Client: One glutamine on this target seems to sit at the center of the site, with acidic residues to one side and greasy ones to the other. The target is a ClpA/ClpB AAA lid domain-containing protein from Pentapetalae, and the binder is a nanobody.
Target sequence: MKSSSSHKAIDLVDEACANVRVQLNSQPEEIDNLERKRMQLEVDLHALDKENDKASKARLVEARKELDDLRDKLQPLMMKYIMEKERIDEIGRLKQKREEEVESAIQAA
Starting nanobody: QVQLVESGGGLVQPGRSLRLSCAASGYTISTNNMAWYRQAPGKQRELVASITTRGKPDYADSVKGRFTISRDNGKNTVYLQMNSLKPEDTAVYYCNVFVGEYWGQGTQVTVSS

Here is the predicted structure of the unmutated complex.
Amino acid sequence: MKSSSSHKAIDLVDEACANVRVQLNSQPEEIDNLERKRMQLEVDLHALDKENDKASKARLVEARKELDDLRDKLQPLMMKYIMEKERIDEIGRLKQKREEEVESAIQAA
Amino acid sequence: QVQLVESGGGLVQPGRSLRLSCAASGYTISTNNMAWYRQAPGKQRELVASITTRGKPDYADSVKGRFTISRDNGKNTVYLQMNSLKPEDTAVYYCNVFVGEYWGQGTQVTVSS
């Protein structure tokens, strides 16, 4: 089943021309960097959780705190990014619907 | 075998309240930020609220002050308390991991006189 992926690409370009949307498009790199750090900490935490020595337990506590701090930092960034992507996708859907309505009206006339 | 089962929806009058529940199985919610989404007829699915592993909430402007997201890690469950419901809140509500790909069937909320 084919999707309308070309319309999504066009919609993203359209939104990138809006001043507010350009600012939001610059955030994906920051989110990506934080997600990589989060994933690395999860791997470290899993490995540390298997150790019983004093140094590993101390590092485990620090790693959990770092991970929670990253999750807190990511939440507002992801919330904002997702809400803006939802708006971009909705604009694209409405543009496609308008194009279909115009096409139908031309054929009916 | 991850399952997210939303419940608590129904038909209510404007100004009333509902509490939605999202029970997870095959998955431990305590290590993930969780979110509620909704999809109204003729609209795309939209983010409503999110909550971090430490319980810090965030909300879409349209529901801020009326909705409260919470979590009970011991019950592996996320809640959405919806107060002062408006007809505009009518939608199927879904829970998910924040930025997750698993979707349950959702629970219908209808606000109508």
Which glutamine is it, and what does the binder do there?

Consultant: It is the target's Gln75, on a helical surface. The binder's Ser50, Thr52, Lys56 and Asp58, all in CDR2, meet it along with Phe98 of CDR3. On the acidic side, the binder's Arg54 forms salt bridges with the target's Asp69 and Asp72. On the greasy side, Phe98 and the framework residue Leu47 lie against Met79 and Ile82. Binder numbers simply count along the chain. Structures and outcomes here all come from a prediction model; no assay has measured any of them.

Client: Take S50Q first. Any predicted binding penalty?

Consultant: Ser50 hydrogen-bonds to the target's Gln75 through both its backbone and its side chain. Yes, a large penalty is predicted, so the edit is dropped. The model cannot place the variant with confidence, which leaves no new contacts to read. Glutamine is also polar, so its greater size is the likelier problem.

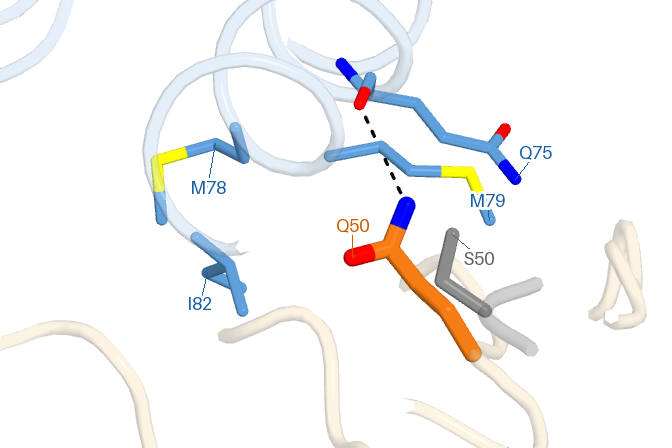
Close-up of S50Q, with the old side chain gray, the new one orange and the target's Gln75, Met78, Met79 and Ile82 blue. These views use one predicted model apiece and draw its polar contacts as dashes; the discussion ignores those that don't recur across predictions.

Client: The next trial combines S50R, T52I and Y59K. For my report, in short: what is the expected effect on binding?

Consultant: Ser50 holds Gln75 as before. Thr52 hydrogen-bonds to the target's Asp72 and rests on Gln75, while Tyr59, also in CDR2, only grazes Met79. The trio is expected to diminish binding severely, and the starting design stays. No reliable pose emerges. Isoleucine cannot replace threonine's side-chain hydrogen bond, which may contribute, but the trial cannot divide the blame.

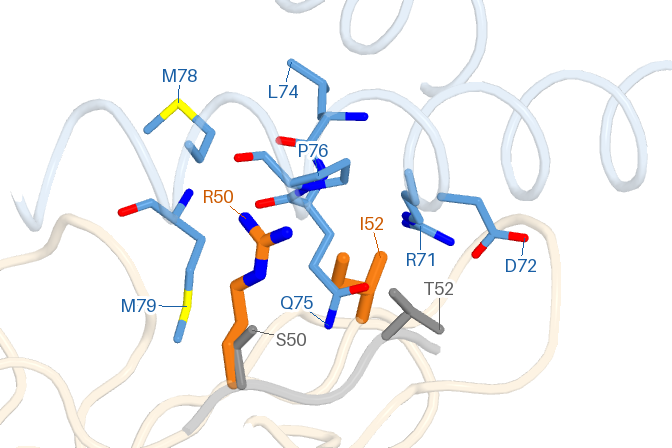
S50R and T52I laid onto the earlier design's pose, near the target's Arg71, Asp72, Leu74, Gln75, Pro76, Met78 and Met79.

Client: Does combining N33S, I51T and Y59R weaken predicted binding?

Consultant: Asn33, in CDR1, hydrogen-bonds through its side chain to the backbone of the target's Arg71. Ile51 and Tyr59 make only slight contact, with Gln75 and Met79 respectively. Yes, binding is predicted to be far weaker, and the edits are discarded. The model settles on no trustworthy arrangement, and nothing in the contacts shows which edit is responsible.

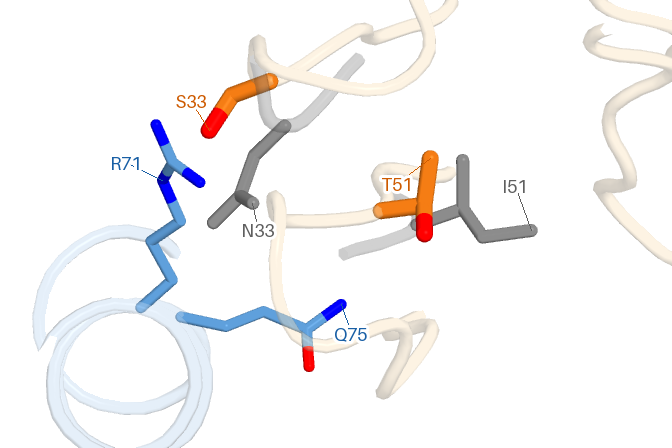
N33S and I51T laid onto the earlier design's pose, near the target's Arg71 and Gln75.

Client: Now K56E, P57L and D58G together, all in CDR2. Is a binding penalty predicted?

Consultant: Lys56 gives Gln75 a backbone hydrogen bond, Pro57 lightly touches the same residue, and Asp58 rests against Gln75 and Met79. A penalty, yes, and a large one by prediction; the starting design remains the best design so far. The new interface is too uncertain to describe. K56E puts a negative charge near the target's acidic residues, a plausible cause, though the other two edits could matter as much.

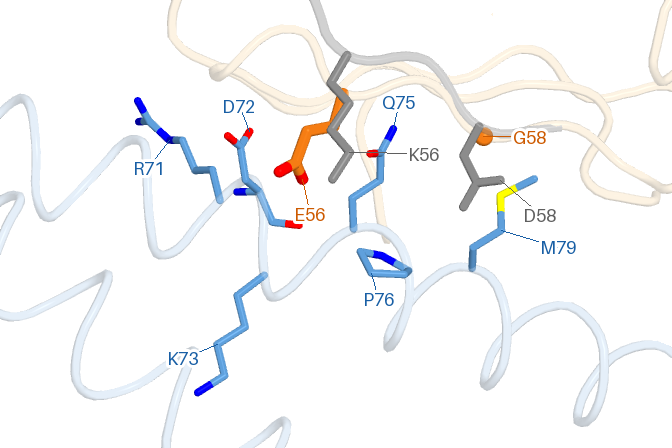
K56E and D58G laid onto the earlier design's pose, near the target's Arg71, Asp72, Lys73, Gln75, Pro76 and Met79.

Client: In short, what is the expected effect of F98L on binding?

Consultant: Phe98 lies across the target's Gln75, Met78, Met79 and Ile82. The edit is expected to enhance binding, by a plain margin, and is carried forward. Leu98 packs against Met78 and Ile82 only, while Ser50 now also rests on Met79. A smaller, flexible, nonpolar side chain probably suits this greasy patch better than a bulky aromatic ring.

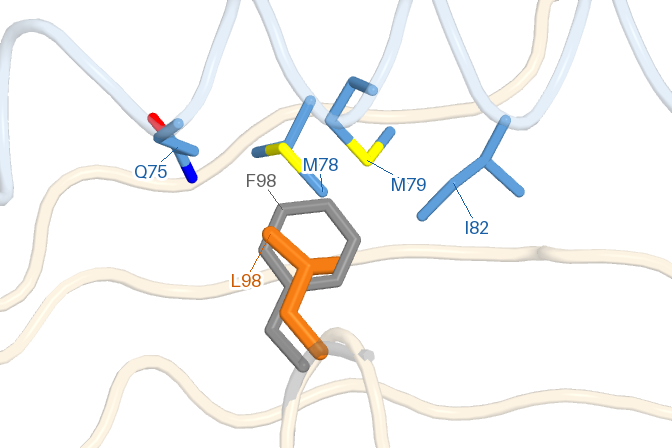
Close-up of F98L, with the old binder laid onto the new pose, near the target's Gln75, Met78, Met79 and Ile82.

Client: With Leu98 in place, does S50L weaken predicted binding?

Consultant: Ser50 still makes both hydrogen bonds to Gln75, and now touches Met79 too. Yes, it does, heavily, according to the model, so Ser50 stays. Again there is no dependable pose. Leucine is larger and has no side-chain group to hydrogen-bond with Gln75; either could explain the result.

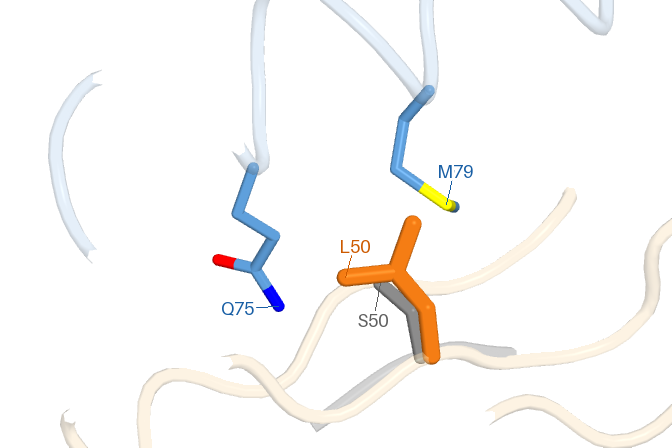
S50L laid onto the earlier design's pose, near the target's Gln75 and Met79.

Client: The next trial joins T31L, Y59M and L98K. Any predicted penalty?

Consultant: Thr31, in CDR1, gives Arg71 a backbone hydrogen bond. Tyr59 is at the edge of Met79, and Leu98 packs on Met78 and Ile82. There is a penalty, predicted to be large, and none of the three is kept. The model loses confidence in the placement. L98K sets a charge where the target offers nonpolar side chains, a likely contributor, but the edits are not separated.

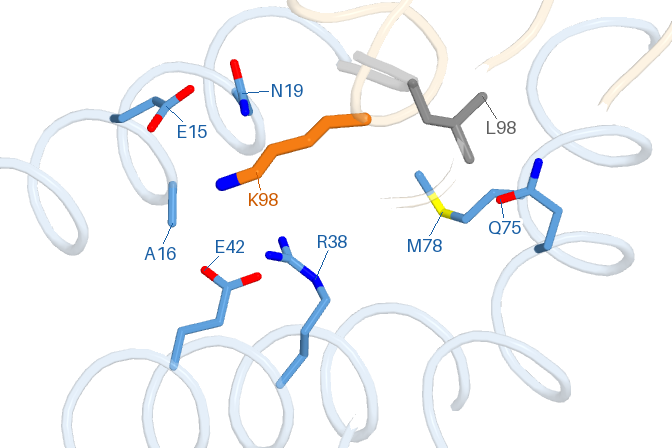
Close-up of L98K, near the target's Glu15, Ala16, Asn19, Arg38, Glu42, Gln75 and Met78.

Client: Back to position 33, with N33I alone. What effect on binding is expected?

Consultant: Asn33's side chain hydrogen-bonds to the backbone of Arg71. Binding is expected to improve plainly, and Ile33 joins the best design so far. It packs against Arg71 instead, and the binder's Ala60 gains contact with the target's Met83. The nonpolar packing probably repays the lost hydrogen bond.

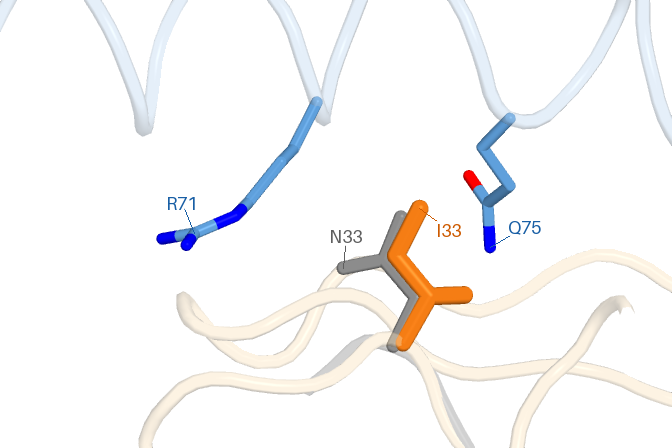
Close-up of N33I, with the old binder laid onto the new pose, near the target's Arg71 and Gln75.

Client: Does T52D weaken predicted binding?

Consultant: Thr52 hydrogen-bonds to the target's Asp72 and rests on Gln75. Yes, far weaker binding is predicted, and threonine is retained. No confident interface is returned. Aspartate would bring a negative charge up to Asp72, so repulsion is the likely reason.

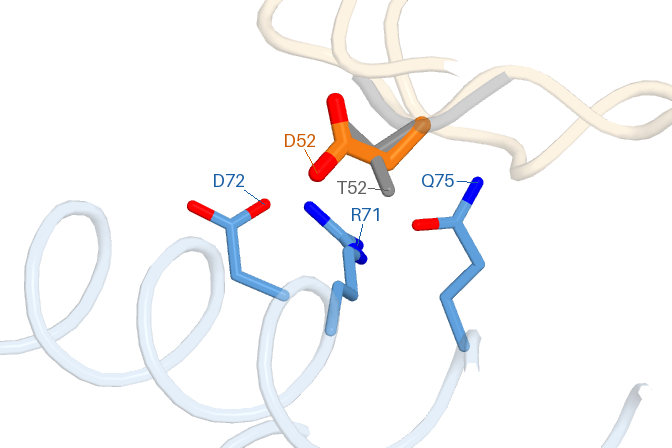
T52D laid onto the earlier design's pose, near the target's Arg71, Asp72 and Gln75.

Client: Now E101L, in CDR3. Is a binding penalty predicted?

Consultant: Glu101 has no steady contact with the target. Yes, a plain penalty is predicted, and the edit is rejected. Leu101 finds no steady contact either, so the interface does not explain the loss.

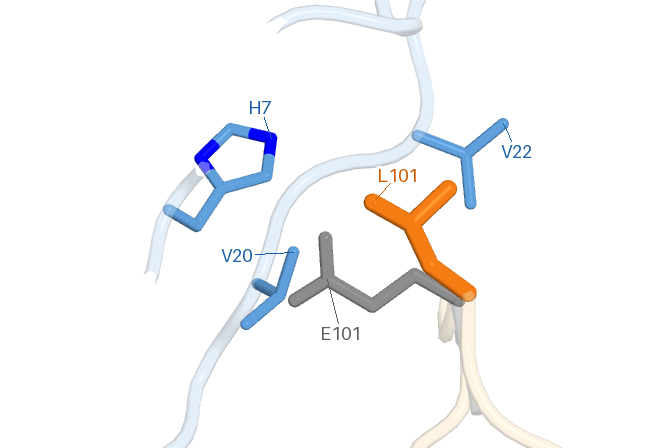
Close-up of E101L, with the old binder laid onto the new pose, near the target's His7, Val20 and Val22.

Client: And its neighbor, Y102G: what is the expected effect on binding?

Consultant: Tyr102 also lacks a steady target contact. The edit is expected to have essentially no effect, and it is not carried forward. Gly102 touches nothing steadily, though Ala60 loses its packing on Met83. A side chain away from the interface has little direct binding to lose.

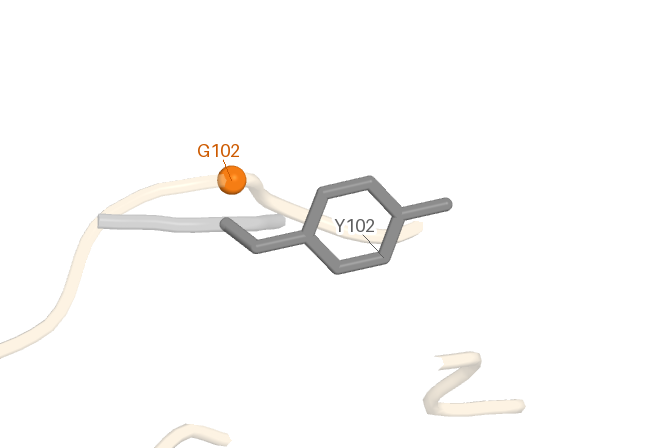
Close-up of Y102G, with the old binder laid onto the new pose and no target residue close enough to draw.

Client: Does K56H weaken predicted binding?

Consultant: In the best design so far, Lys56 makes a side-chain hydrogen bond to the backbone of Asp72 as well as its backbone bond to Gln75. Yes, plainly weaker binding is predicted, and lysine stays. His56 keeps only the backbone bond to Gln75. Losing the side-chain bond is the probable reason.

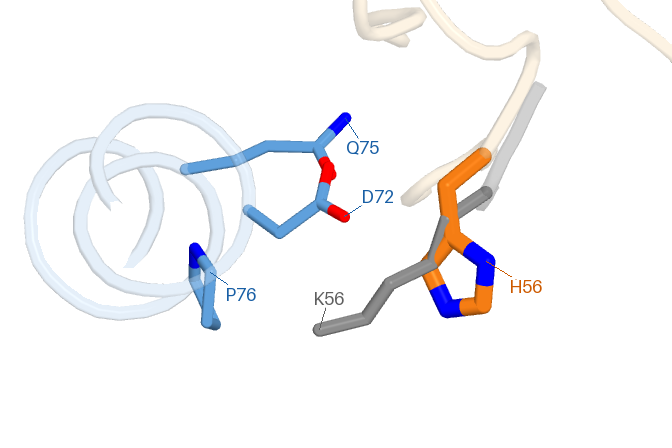
Close-up of K56H, near the target's Asp72, Gln75 and Pro76.

Client: Next come T31R, I33Y and S50N in one trial. Any predicted penalty?

Consultant: Thr31 bonds to Arg71 through its backbone, Ile33 packs on Arg71, and Ser50 holds Gln75 while touching Met79. A large penalty is predicted, and all three edits are abandoned. The pose is too doubtful to interpret. T31R places one positive charge near another, which may hurt, but any of the three could be at fault.

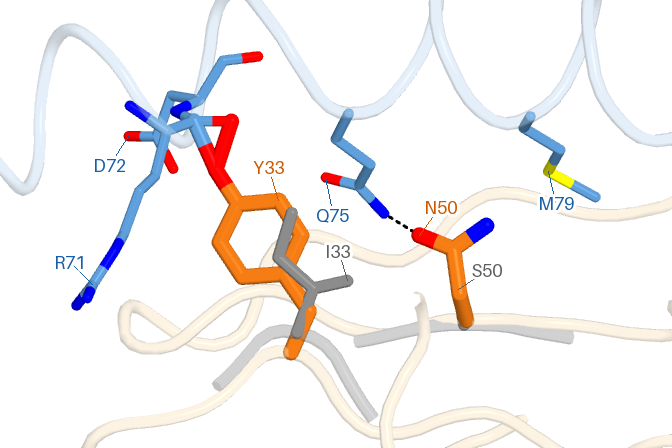
Close-up of I33Y and S50N, near the target's Arg71, Asp72, Gln75 and Met79.

Client: Position 102 again, now Y102M. What is the expected effect on binding?

Consultant: Tyr102 still has no steady partner on the target. No real effect is expected, so tyrosine stays. Met102 gains no steady contact, in keeping with a position that contributes little directly.

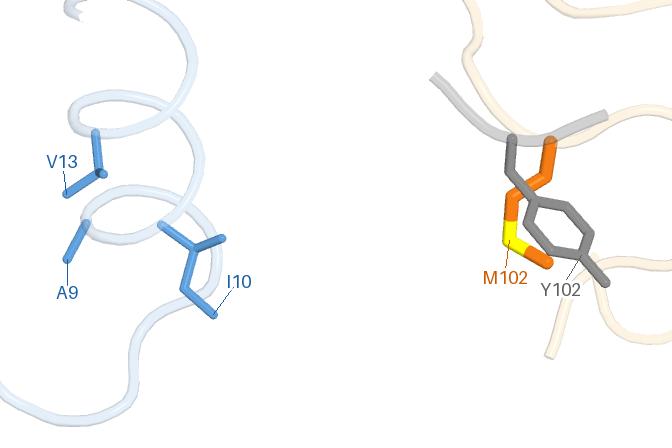
Close-up of Y102M, near the target's Ala9, Ile10 and Val13.

Client: Does combining S50Y, T52S and R54K weaken predicted binding?

Consultant: Ser50 and Thr52 keep their bonds to Gln75 and Asp72. Arg54 packs on the target's Asp68 and forms salt bridges with Asp69 and Asp72. Yes, much weaker binding is predicted, and the edits are set aside. The model offers no firm pose. Lysine preserves arginine's positive charge, so charge loss is not the answer; tyrosine's bulk at position 50 is a likelier one, though unproven here.

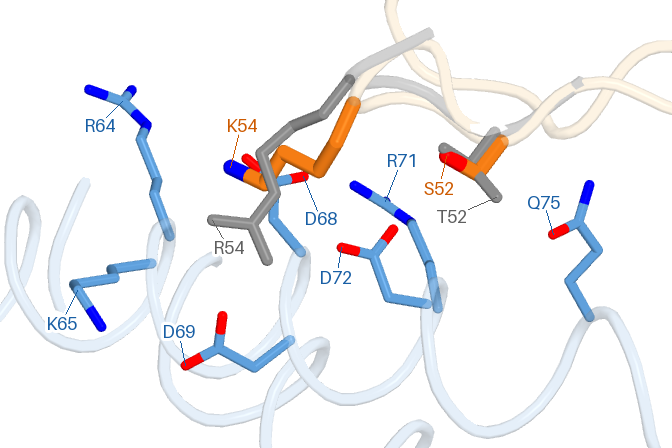
T52S and R54K laid onto the earlier design's pose, near the target's Arg64, Lys65, Asp68, Asp69, Arg71, Asp72 and Gln75.

Client: Now P57A, D58L and V99G together. Is a binding penalty predicted?

Consultant: Pro57 skims Gln75, Asp58 rests on Gln75 and Met79, and Val99 in CDR3 lightly touches Val20, Met78 and Ile82. No penalty; a plain gain is predicted, and all three edits are adopted. Leu58 packs on Gln75, Pro76 and Met79, and Leu98 gains Met79. Ala57 and Gly99 still touch only lightly. The binder's Gln44 loses its hydrogen bond to the backbone of Glu86, and Ala60 its packing on Met83. Swapping a charge for a nonpolar side chain beside Met79 may help, but the gain belongs to the trio.

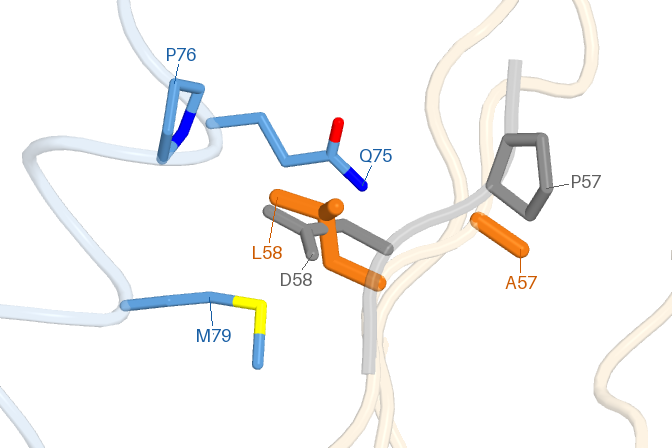
Close-up of P57A and D58L, near the target's Gln75, Pro76 and Met79.

Client: Which design is the overall best, then?

Consultant: This one, carrying N33I, P57A, D58L, F98L and V99G. It is predicted to bind far better than the start, with moderate confidence in its interface. Whether it binds in reality is unknown.
Final nanobody: QVQLVESGGGLVQPGRSLRLSCAASGYTISTNIMAWYRQAPGKQRELVASITTRGKALYADSVKGRFTISRDNGKNTVYLQMNSLKPEDTAVYYCNVLGGEYWGQGTQVTVSS

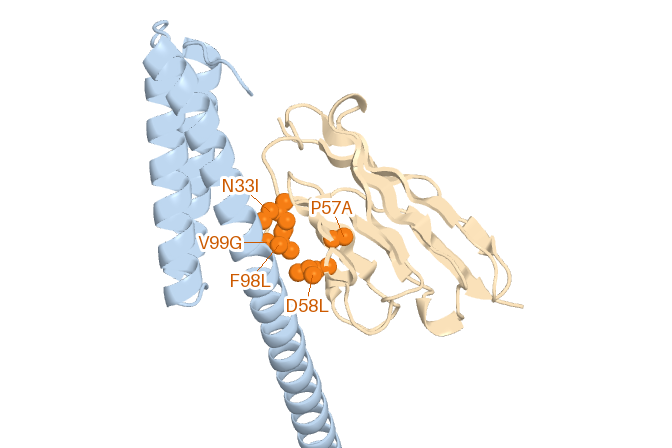
The whole final complex, with the target pale blue, the binder pale orange and the side chains that differ from the start shown as orange spheres.

Client: What does this target want from a binder?

Consultant: At Gln75, the predictions favor a small, polar serine at position 50: glutamine and leucine each fail alone, and arginine, asparagine and tyrosine fail in combinations. Toward the acidic side, they favor threonine at 52, with aspartate clearly unwelcome, and lysine at 56, where histidine loses a bond. Arg54 makes salt bridges there and looks worth keeping, though its only replacement was tested in company.

Against the greasy side, they favor leucine at 98 over phenylalanine, and probably leucine at 58, although that edit came with two others. Isoleucine at 33 is favored beside Arg71. Avoid bulk at 50 and added negative charge near Asp72; a charge at 98 also looks risky. Position 102 tolerates change, while Glu101 is better left alone for reasons the contacts do not reveal.